# Nanobody design against a bacterial DUF433 domain

The nanobody covered a patch of helices and loops on a bacterial DUF433 domain-containing protein. The helices presented several acidic side chains around a histidine, while the loops offered an arginine and scattered hydrophobic groups. Nothing here was measured: all structures and effects are computed predictions.

Target sequence: MERKKSMGIHELVTIDPEILSGQPVFSGTRVPIDSLFDHLEAGVSLDDYLDDFPSVTRNQAVALLEAANRLLSSKHIERLYEAVTG

Starting nanobody, the first lead: QVQLQESGGGLVQAGDSLRLSCTTSGSSLSDFAMGWFRQAPGEEREFGASIDLEGITNYADSVKGRFTISRDNAKNTVYLQMNSLKAEDTAVYYCAAGDYWSRRVLRGIHYWGQGTQVTVSS

Structure prediction before any mutation:
């Protein structure tokens, strides 16, 4: 049985005022995390995204999707959705 | 308010070289992924070349090996060196800037220059 190692937040996301004026980026890169969602929303495959942004690892991209899934797929989803949509 | 100003366009012969420049003002070039698009008459604007914040470059297949994008952050300038020009390269060339660069998704591009005409005669 293999166990996937979870990424800590600092291995995944960096917020630094000297990088894109503090926009969240994948750690070790200057690639904003919202670029992943923008590409997936446009129908671009994860493989094509990673090819275009080679400093982003597959592990980072998948870990971000897993984190988003855990935050949204909860019994609190109605409260969370109302909080960000009003 | 980032402003982009292209220069260096003109009329040249097939086989000639041109160097385009794009100067930024209102913010530091180091904050942006940069690129060049081009638009021939009656065509949609198409990707030409890009250079991201990490210095990684990409080129459309039609210009690979002939065009080179580079940036000089100290001068707030991005360049497009165009060699072995062909009649098919005739277009208005636009400088573009954004949070990230993608040949597939334009959402990361927030600023466009006014364009500079390149005309290649045979």
């Amino acid at each position: 049985m293999e166990r996937k190692k979870s990424m800590g937040i600092h291995e995944l996301v960096t917020i630094d005022p000297e990088i894109l004026s503090g926009q969240p980026v994948f750690s070790g890169t200057r690639v904003p995390i919202d670029s992943l969602f923008d590409h997936l929303e446009a129908g671009v495959s994860l493989d094509d995204y990673l090819d275009d942004f080679p400093s982003v690892t597959r592990n980072q991209a998948v870990a971000l999707l897993e984190a988003a899934n855990r935050l949204l797929s909860s019994k609190h989803i109605e409260r969370l959705y109302e909080a960000v949509t009003g | 308010q980032v402003q982009l100003q292209e220069s260096g366009g003109g009329l040249v012969q097939a086989g000639d070289s041109l160097r385009l420049s794009c100067t930024t003002s209102g913010s530091s070039l180091s904050d942006f992924a940069m690129g060049w698009f081009r638009q021939a008459p009656g065509e949609e604007r198409e990707f030409g070349a890009s250079i991201d914040l990490e210095g990684i470059t990409n080129y459309a297949d039609s210009v690979k090996g002939r065009f080179t994008i580079s940036r000089d952050n100290a001068k707030n300038t991005v360049y497009l060196q165009m060699n072995s020009l062909k009649a098919e390269d005739t277009a208005v060339y636009y400088c573009a800037a954004g949070d990230y660069w993608s040949r597939r998704v334009l959402r990361g591009i927030h600023y466009w220059g006014q364009g500079t005409q390149v005309t290649v005669s045979s």

Numbering runs sequentially along each chain and follows no antibody scheme. Residues belong to the nanobody unless marked as the target's.

## 1. Positions 53, 54 and 58

This mutant had phenylalanine in place of Leu53, tryptophan in place of Glu54 and lysine in place of Asn58. Leu53 had touched target Leu20 and Arg30, Glu54 had hydrogen-bonded to target Ser55 and the Arg30 backbone, and Asn58 had no steady partner.

After these CDR2 changes, predicted affinity was lower. No reliable pose emerged, and no single change could be blamed.

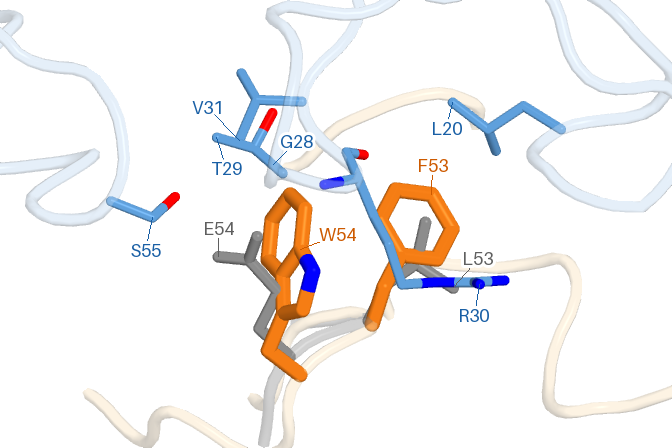
Trp54 and Phe53 overlaid on the lead's pose near target Leu20, Thr29 and Arg30, with old side chains gray, new ones orange and target residues blue. In every panel, a dashed line is a polar contact in that particular model; some don't hold up in repeat predictions, and the text doesn't count them.

## 2. Position 110

Glutamate went in place of His110, a CDR3 residue without lasting target contact.

The mutant was a weaker predicted binder than the current lead, and its placement was uncertain. Contacts did not explain this, though added negative charge may have suited the acidic target poorly.

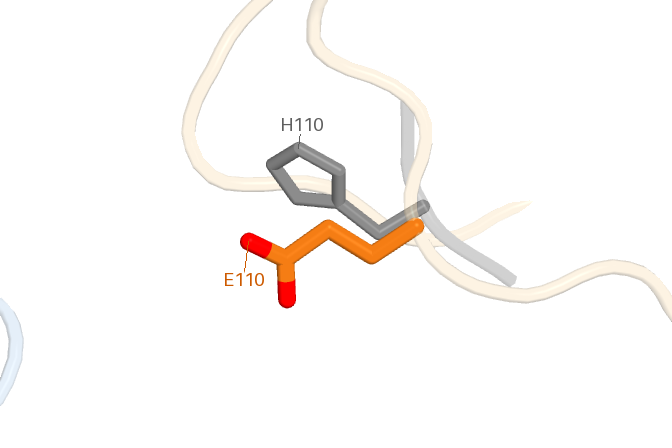
Glutamate in place of His110, with no target residue close enough to draw.

## 3. Positions 31, 102 and 103

Leucine went in place of Asp31, and aspartates in place of Ser102 and Arg103. Asp31 had grazed target Leu20, Ser102 had hydrogen-bonded to target His39, and Arg103 had formed a salt bridge with target Asp52.

In a word, the prediction was worse. The pose was unresolved, possibly because the new aspartates repelled the acidic helices.

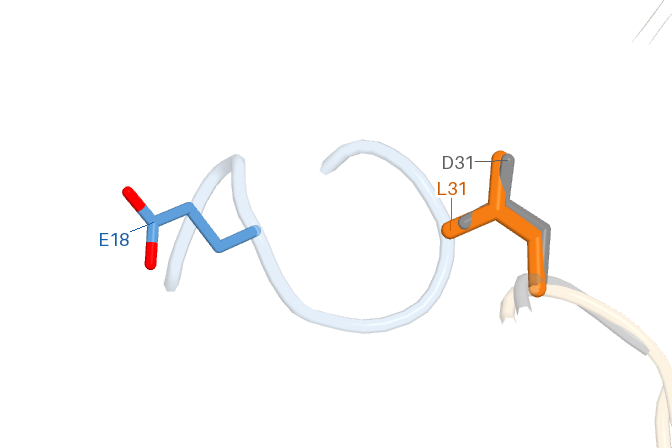
Leucine in place of Asp31, overlaid on the lead's pose near target Glu18.

## 4. Positions 54, 101 and 104

The changes were tryptophan in place of Glu54, leucine in place of Trp101 and histidine in place of Arg104. Glu54 had lain against target Thr29 and Arg30, Trp101 had brushed target Phe53, and Arg104 had paired with target Asp48 and Asp52.

Following these changes, the nanobody was predicted to bind far more strongly, and it became the current lead. Trp54 covered target Gly28, Thr29 and Arg30, while Leu101 stayed marginal. His104 rested on target Val44 and Asp48 and hydrogen-bonded to target Asp52. Ring packing may have outweighed the lost polar bonds, although no change was isolated.

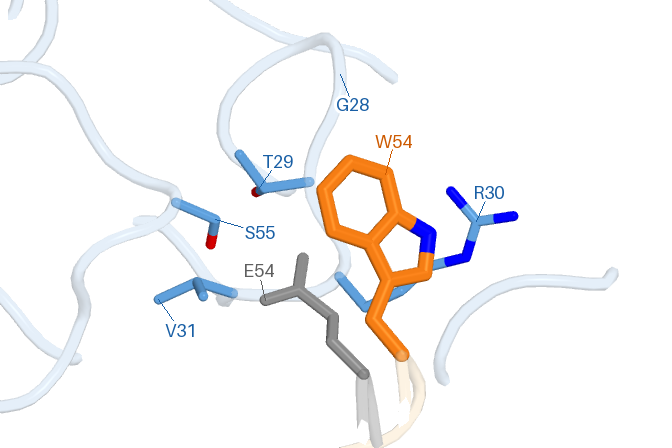
Tryptophan in place of Glu54 beside target Gly28, Thr29 and Arg30.

## 5. Position 54

Histidine went in place of Trp54, which had spanned target Gly28 through Arg30.

Predicted affinity fell. His54 touched and hydrogen-bonded to target Arg30 but left the preceding residues uncovered, suggesting that tryptophan's breadth mattered more than a hydrogen bond.

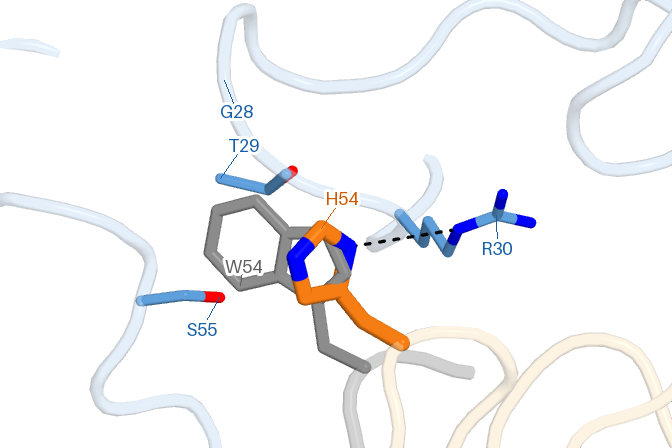
Histidine in place of Trp54 beside target Gly28, Thr29 and Arg30.

## 6. Positions 104 and 105

This mutant had arginine in place of His104 and threonine in place of Val105. His104 had contacted target Val44, Asp48 and Asp52, and Val105 had leaned on target His39.

It was a weaker predicted binder than the current lead. Arg104 regained its salt bridges and Thr105 still met target His39, but Ser102 lost contact with target Phe53. Either losing the ring or making position 105 polar could have been responsible.

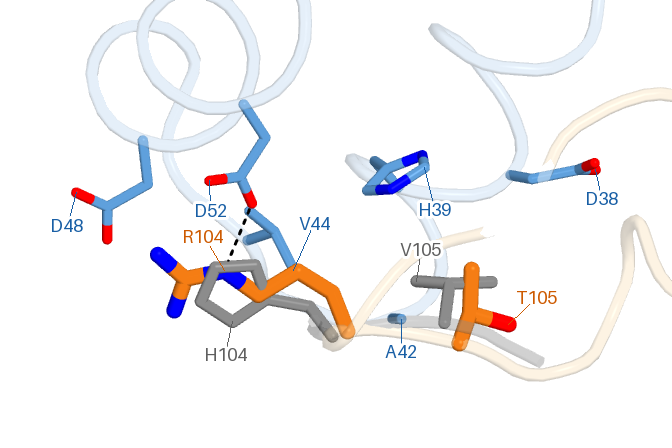
Arg104 and Thr105 near target His39, Val44, Asp48 and Asp52.

## 7. Positions 53, 56 and 100

Phenylalanines went in place of Leu53 and Tyr100, and proline in place of Ile56. Leu53 had touched target Arg30, and Ile56 target Pro54. Tyr100 had nestled among target Pro32, Ser35, Asp38, His39 and Phe53, hydrogen-bonding to that aspartate.

The computed verdict was much worse, with no dependable pose. Losing the tyrosine hydroxyl or constraining CDR2 with proline were both plausible causes.

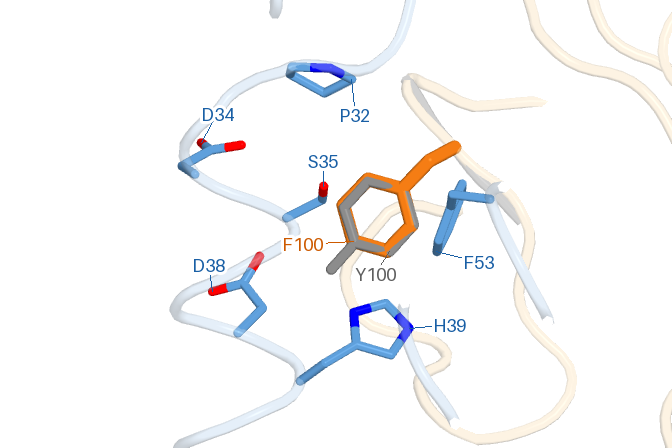
Phenylalanine in place of Tyr100 among target Pro32, Ser35, Asp38, His39 and Phe53.

## 8. Position 104

Valine went in place of His104, whose ring had rested on target Val44 and Asp48.

Following this change, modelled binding was far weaker and the nanobody could not be placed reliably. Short, branched valine probably could not cover that surface, nor could it keep the hydrogen bond to target Asp52.

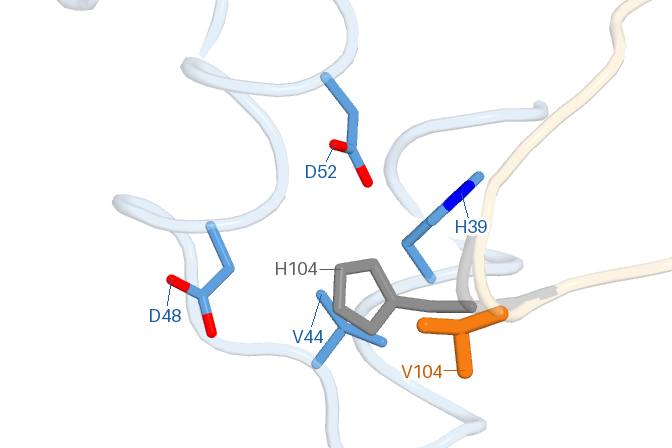
Valine in place of His104 near target Val44, Asp48 and Asp52.

## 9. Positions 53, 103 and 107

The mutant carried proline in place of Leu53, phenylalanine in place of Arg103 and serine in place of Arg107. Leu53 had touched target Arg30, while Arg103 had paired with target Asp52 and Arg107 with target Asp38 and Glu41.

Predicted affinity dropped sharply, and no clear pose remained. Removing both positive charges may have hurt, as may the proline.

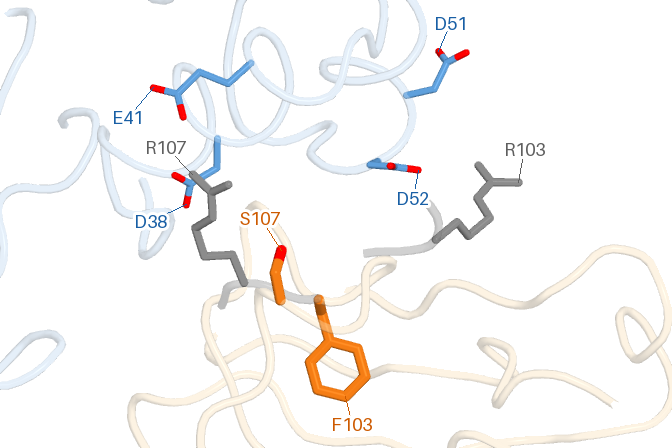
Ser107 and Phe103 overlaid on the lead's pose near target Asp38, Glu41 and Asp52.

## 10. Position 99

Proline went in place of Asp99, a CDR3 residue that had hydrogen-bonded to target Gln23.

The mutant was a stronger predicted binder and became the current lead. Pro99 only skimmed target Leu20, Gln23, Arg30 and Pro32, but Asp31 in CDR1 now lay against target Leu20 and hydrogen-bonded to the backbone there and at target Ser21. Proline may have steadied CDR3 and let CDR1 settle closer.

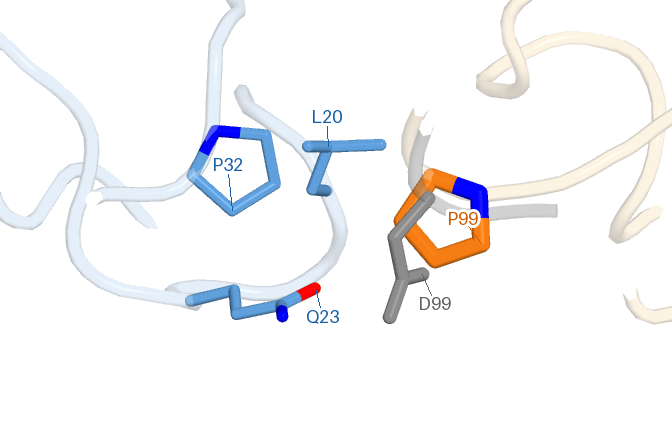
Proline in place of Asp99 near target Leu20, Gln23 and Pro32.

## 11. Position 57

Glycine went in place of Thr57, which had only grazed target Pro54.

In short, the prediction was much worse. Gly57 had no steady partner, Asp31 lost hydrogen bonds to target Ser21 and Arg30, and Trp54 lost a contact with target Ile19. Glycine perhaps loosened CDR2 and shifted the wider interface.

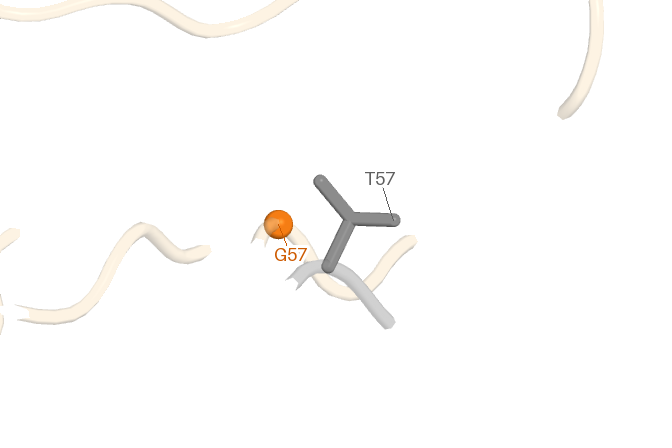
Glycine in place of Thr57, with no target residue close enough to draw.

## 12. Positions 101 and 102

Phenylalanine went in place of Leu101 and glutamate in place of Ser102. Both old residues had met target Phe53, the leucine only lightly, and the serine had hydrogen-bonded to target His39 and Asp52.

This mutant was expected to bind far more weakly, and its pose was indeterminate. A long acidic side chain probably fitted badly beside target Asp52, though Phe101 may have contributed.

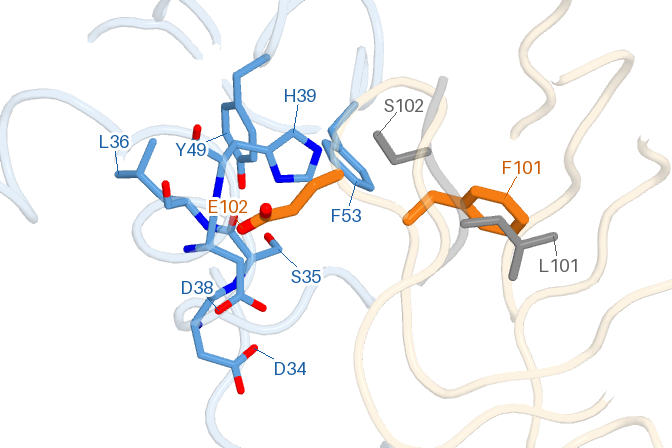
Glu102 and Phe101 overlaid on the lead's pose near target Asp38, His39 and Phe53.

## 13. Positions 32, 53 and 107

The changes were alanine in place of Phe32, phenylalanine in place of Leu53 and isoleucine in place of Arg107. Phe32 had brushed target Leu20, Leu53 had touched target Arg30, and Arg107 had formed a salt bridge with target Asp38.

Predicted affinity was about the same, and the current lead stayed. Each new residue kept the same neighbor, although Ile107 could form no salt bridge. That bond seemed dispensable here, and Phe53 alone was unlikely to explain mutants 1 and 7.

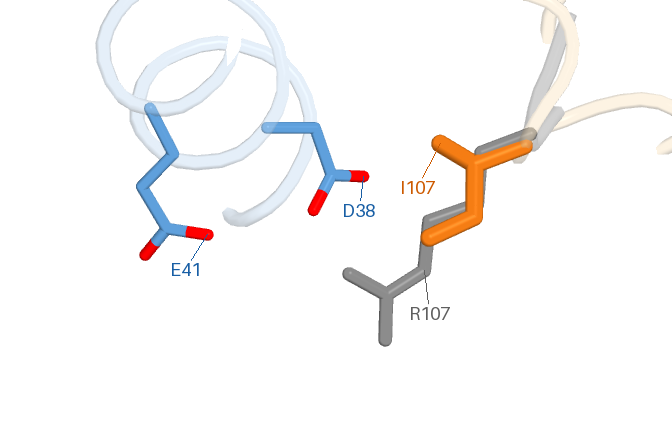
Isoleucine in place of Arg107 near target Asp38 and Glu41.

## 14. Position 58

Lysine went in place of Asn58, which by now hydrogen-bonded to the backbone of target Asp51 and Asp52.

The mutant was a weaker predicted binder. Lys58 kept the bond to target Asp52 but not to target Asp51, and formed no salt bridge. The compact amide apparently suited this backbone better than a long cation.

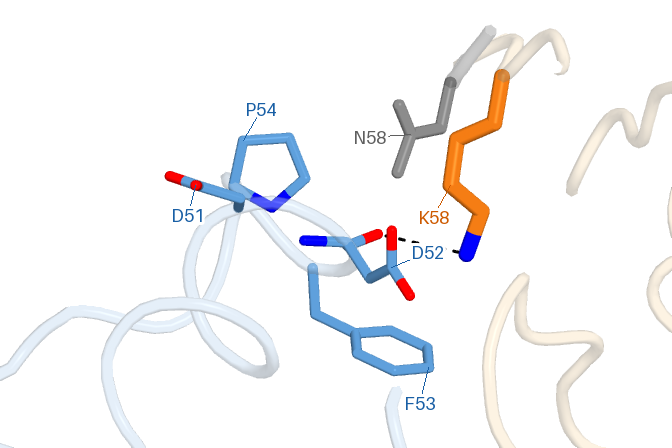
Lysine in place of Asn58 beside target Asp51 and Asp52.

## 15. Positions 53 and 104

Aspartate went in place of Leu53, which had touched target Arg30, and phenylalanine in place of His104, which had contacted target Val44, Asp48 and Asp52.

In a word, the prediction was better, and this became the current lead. Asp53 formed a salt bridge with target Arg30, while Phe104 spread across target His39, Val44, Asp48 and Asp52. Charge pairing and broader ring packing could each have helped.

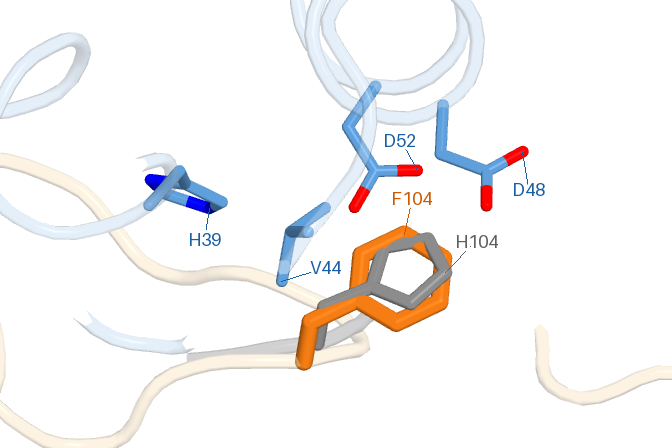
Phenylalanine in place of His104 among target His39, Val44, Asp48 and Asp52.

## 16. Positions 99 and 102

Valine went in place of Pro99 and glycine in place of Ser102. Pro99 had sat against target Leu20 and Gln23, with a backbone hydrogen bond to target Arg30. Ser102 had bonded to target His39 and Asp52.

Following these changes, modelled binding was far weaker. Both new residues made only glancing contact, and Asp31 and Phe32 lost their hold on target Leu20. A more flexible CDR3, lacking the serine hydroxyl, was a likely cause.

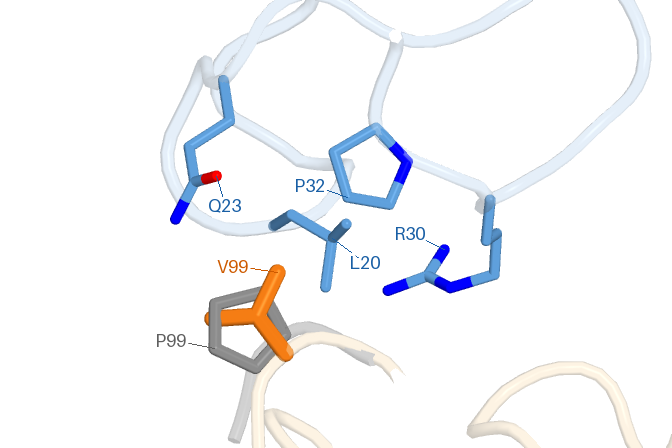
Valine in place of Pro99 near target Leu20, Gln23, Arg30 and Pro32.

## 17. Position 102

Proline went in place of Ser102, the hydrogen-bond partner of target His39 and Asp52.

Predicted affinity was much lower, and no trustworthy pose emerged. Proline offers neither a hydroxyl nor a backbone NH, and it may also have distorted the loop.

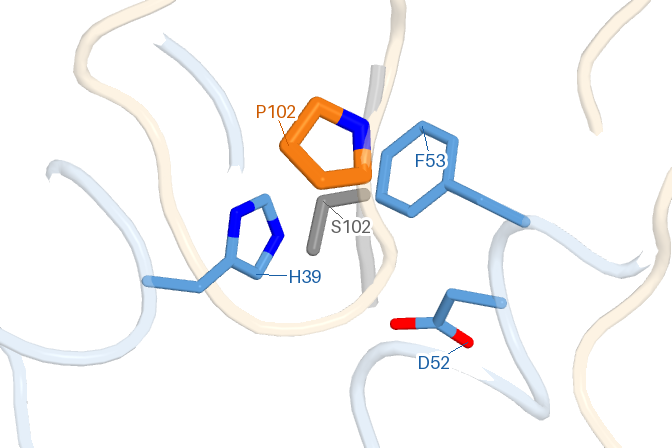
Proline in place of Ser102 near target His39, Asp52 and Phe53.

## Final design and target preferences

Mutant 15 was the best overall, with a confidently modelled interface and far stronger predicted binding than the start. It carried forward Asp53, Trp54, Pro99, Leu101 and Phe104.

Final sequence: QVQLQESGGGLVQAGDSLRLSCTTSGSSLSDFAMGWFRQAPGEEREFGASIDDWGITNYADSVKGRFTISRDNAKNTVYLQMNSLKAEDTAVYYCAAGPYLSRFVLRGIHYWGQGTQVTVSS

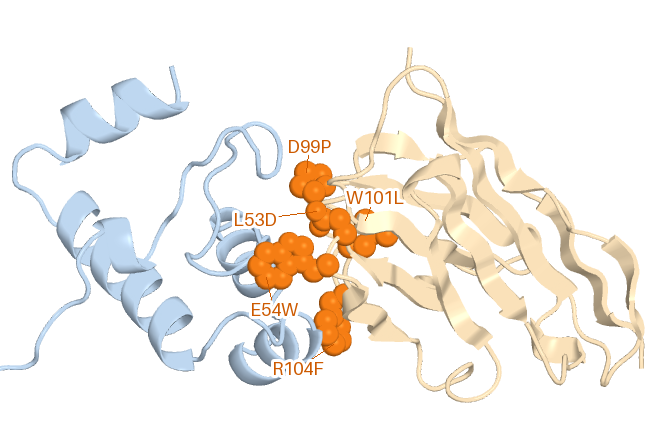
The final complex, with the target pale blue, the nanobody pale orange and side chains differing from the start as orange spheres.

Against the target's loops, the predictions favored a broad ring at position 54 and proline at 99, with Asp31 meeting target Leu20. Position 53 tolerated several side chains, with aspartate pairing with target Arg30 in the best design. Asn58 suited the target backbone, and Thr57 was worth keeping despite little contact.

Against the helices, they favored an aromatic ring at 104 and a small hydrogen-bonding serine at 102. Tyr100 and Arg103 stayed central to the interface, although neither was tested alone. They argued against glycine at 57, valine at 104, replacing Ser102, and new acids in CDR3. Positive charge was no general remedy for this acidic surface: close packing and well-placed hydrogen bonds appeared to matter more.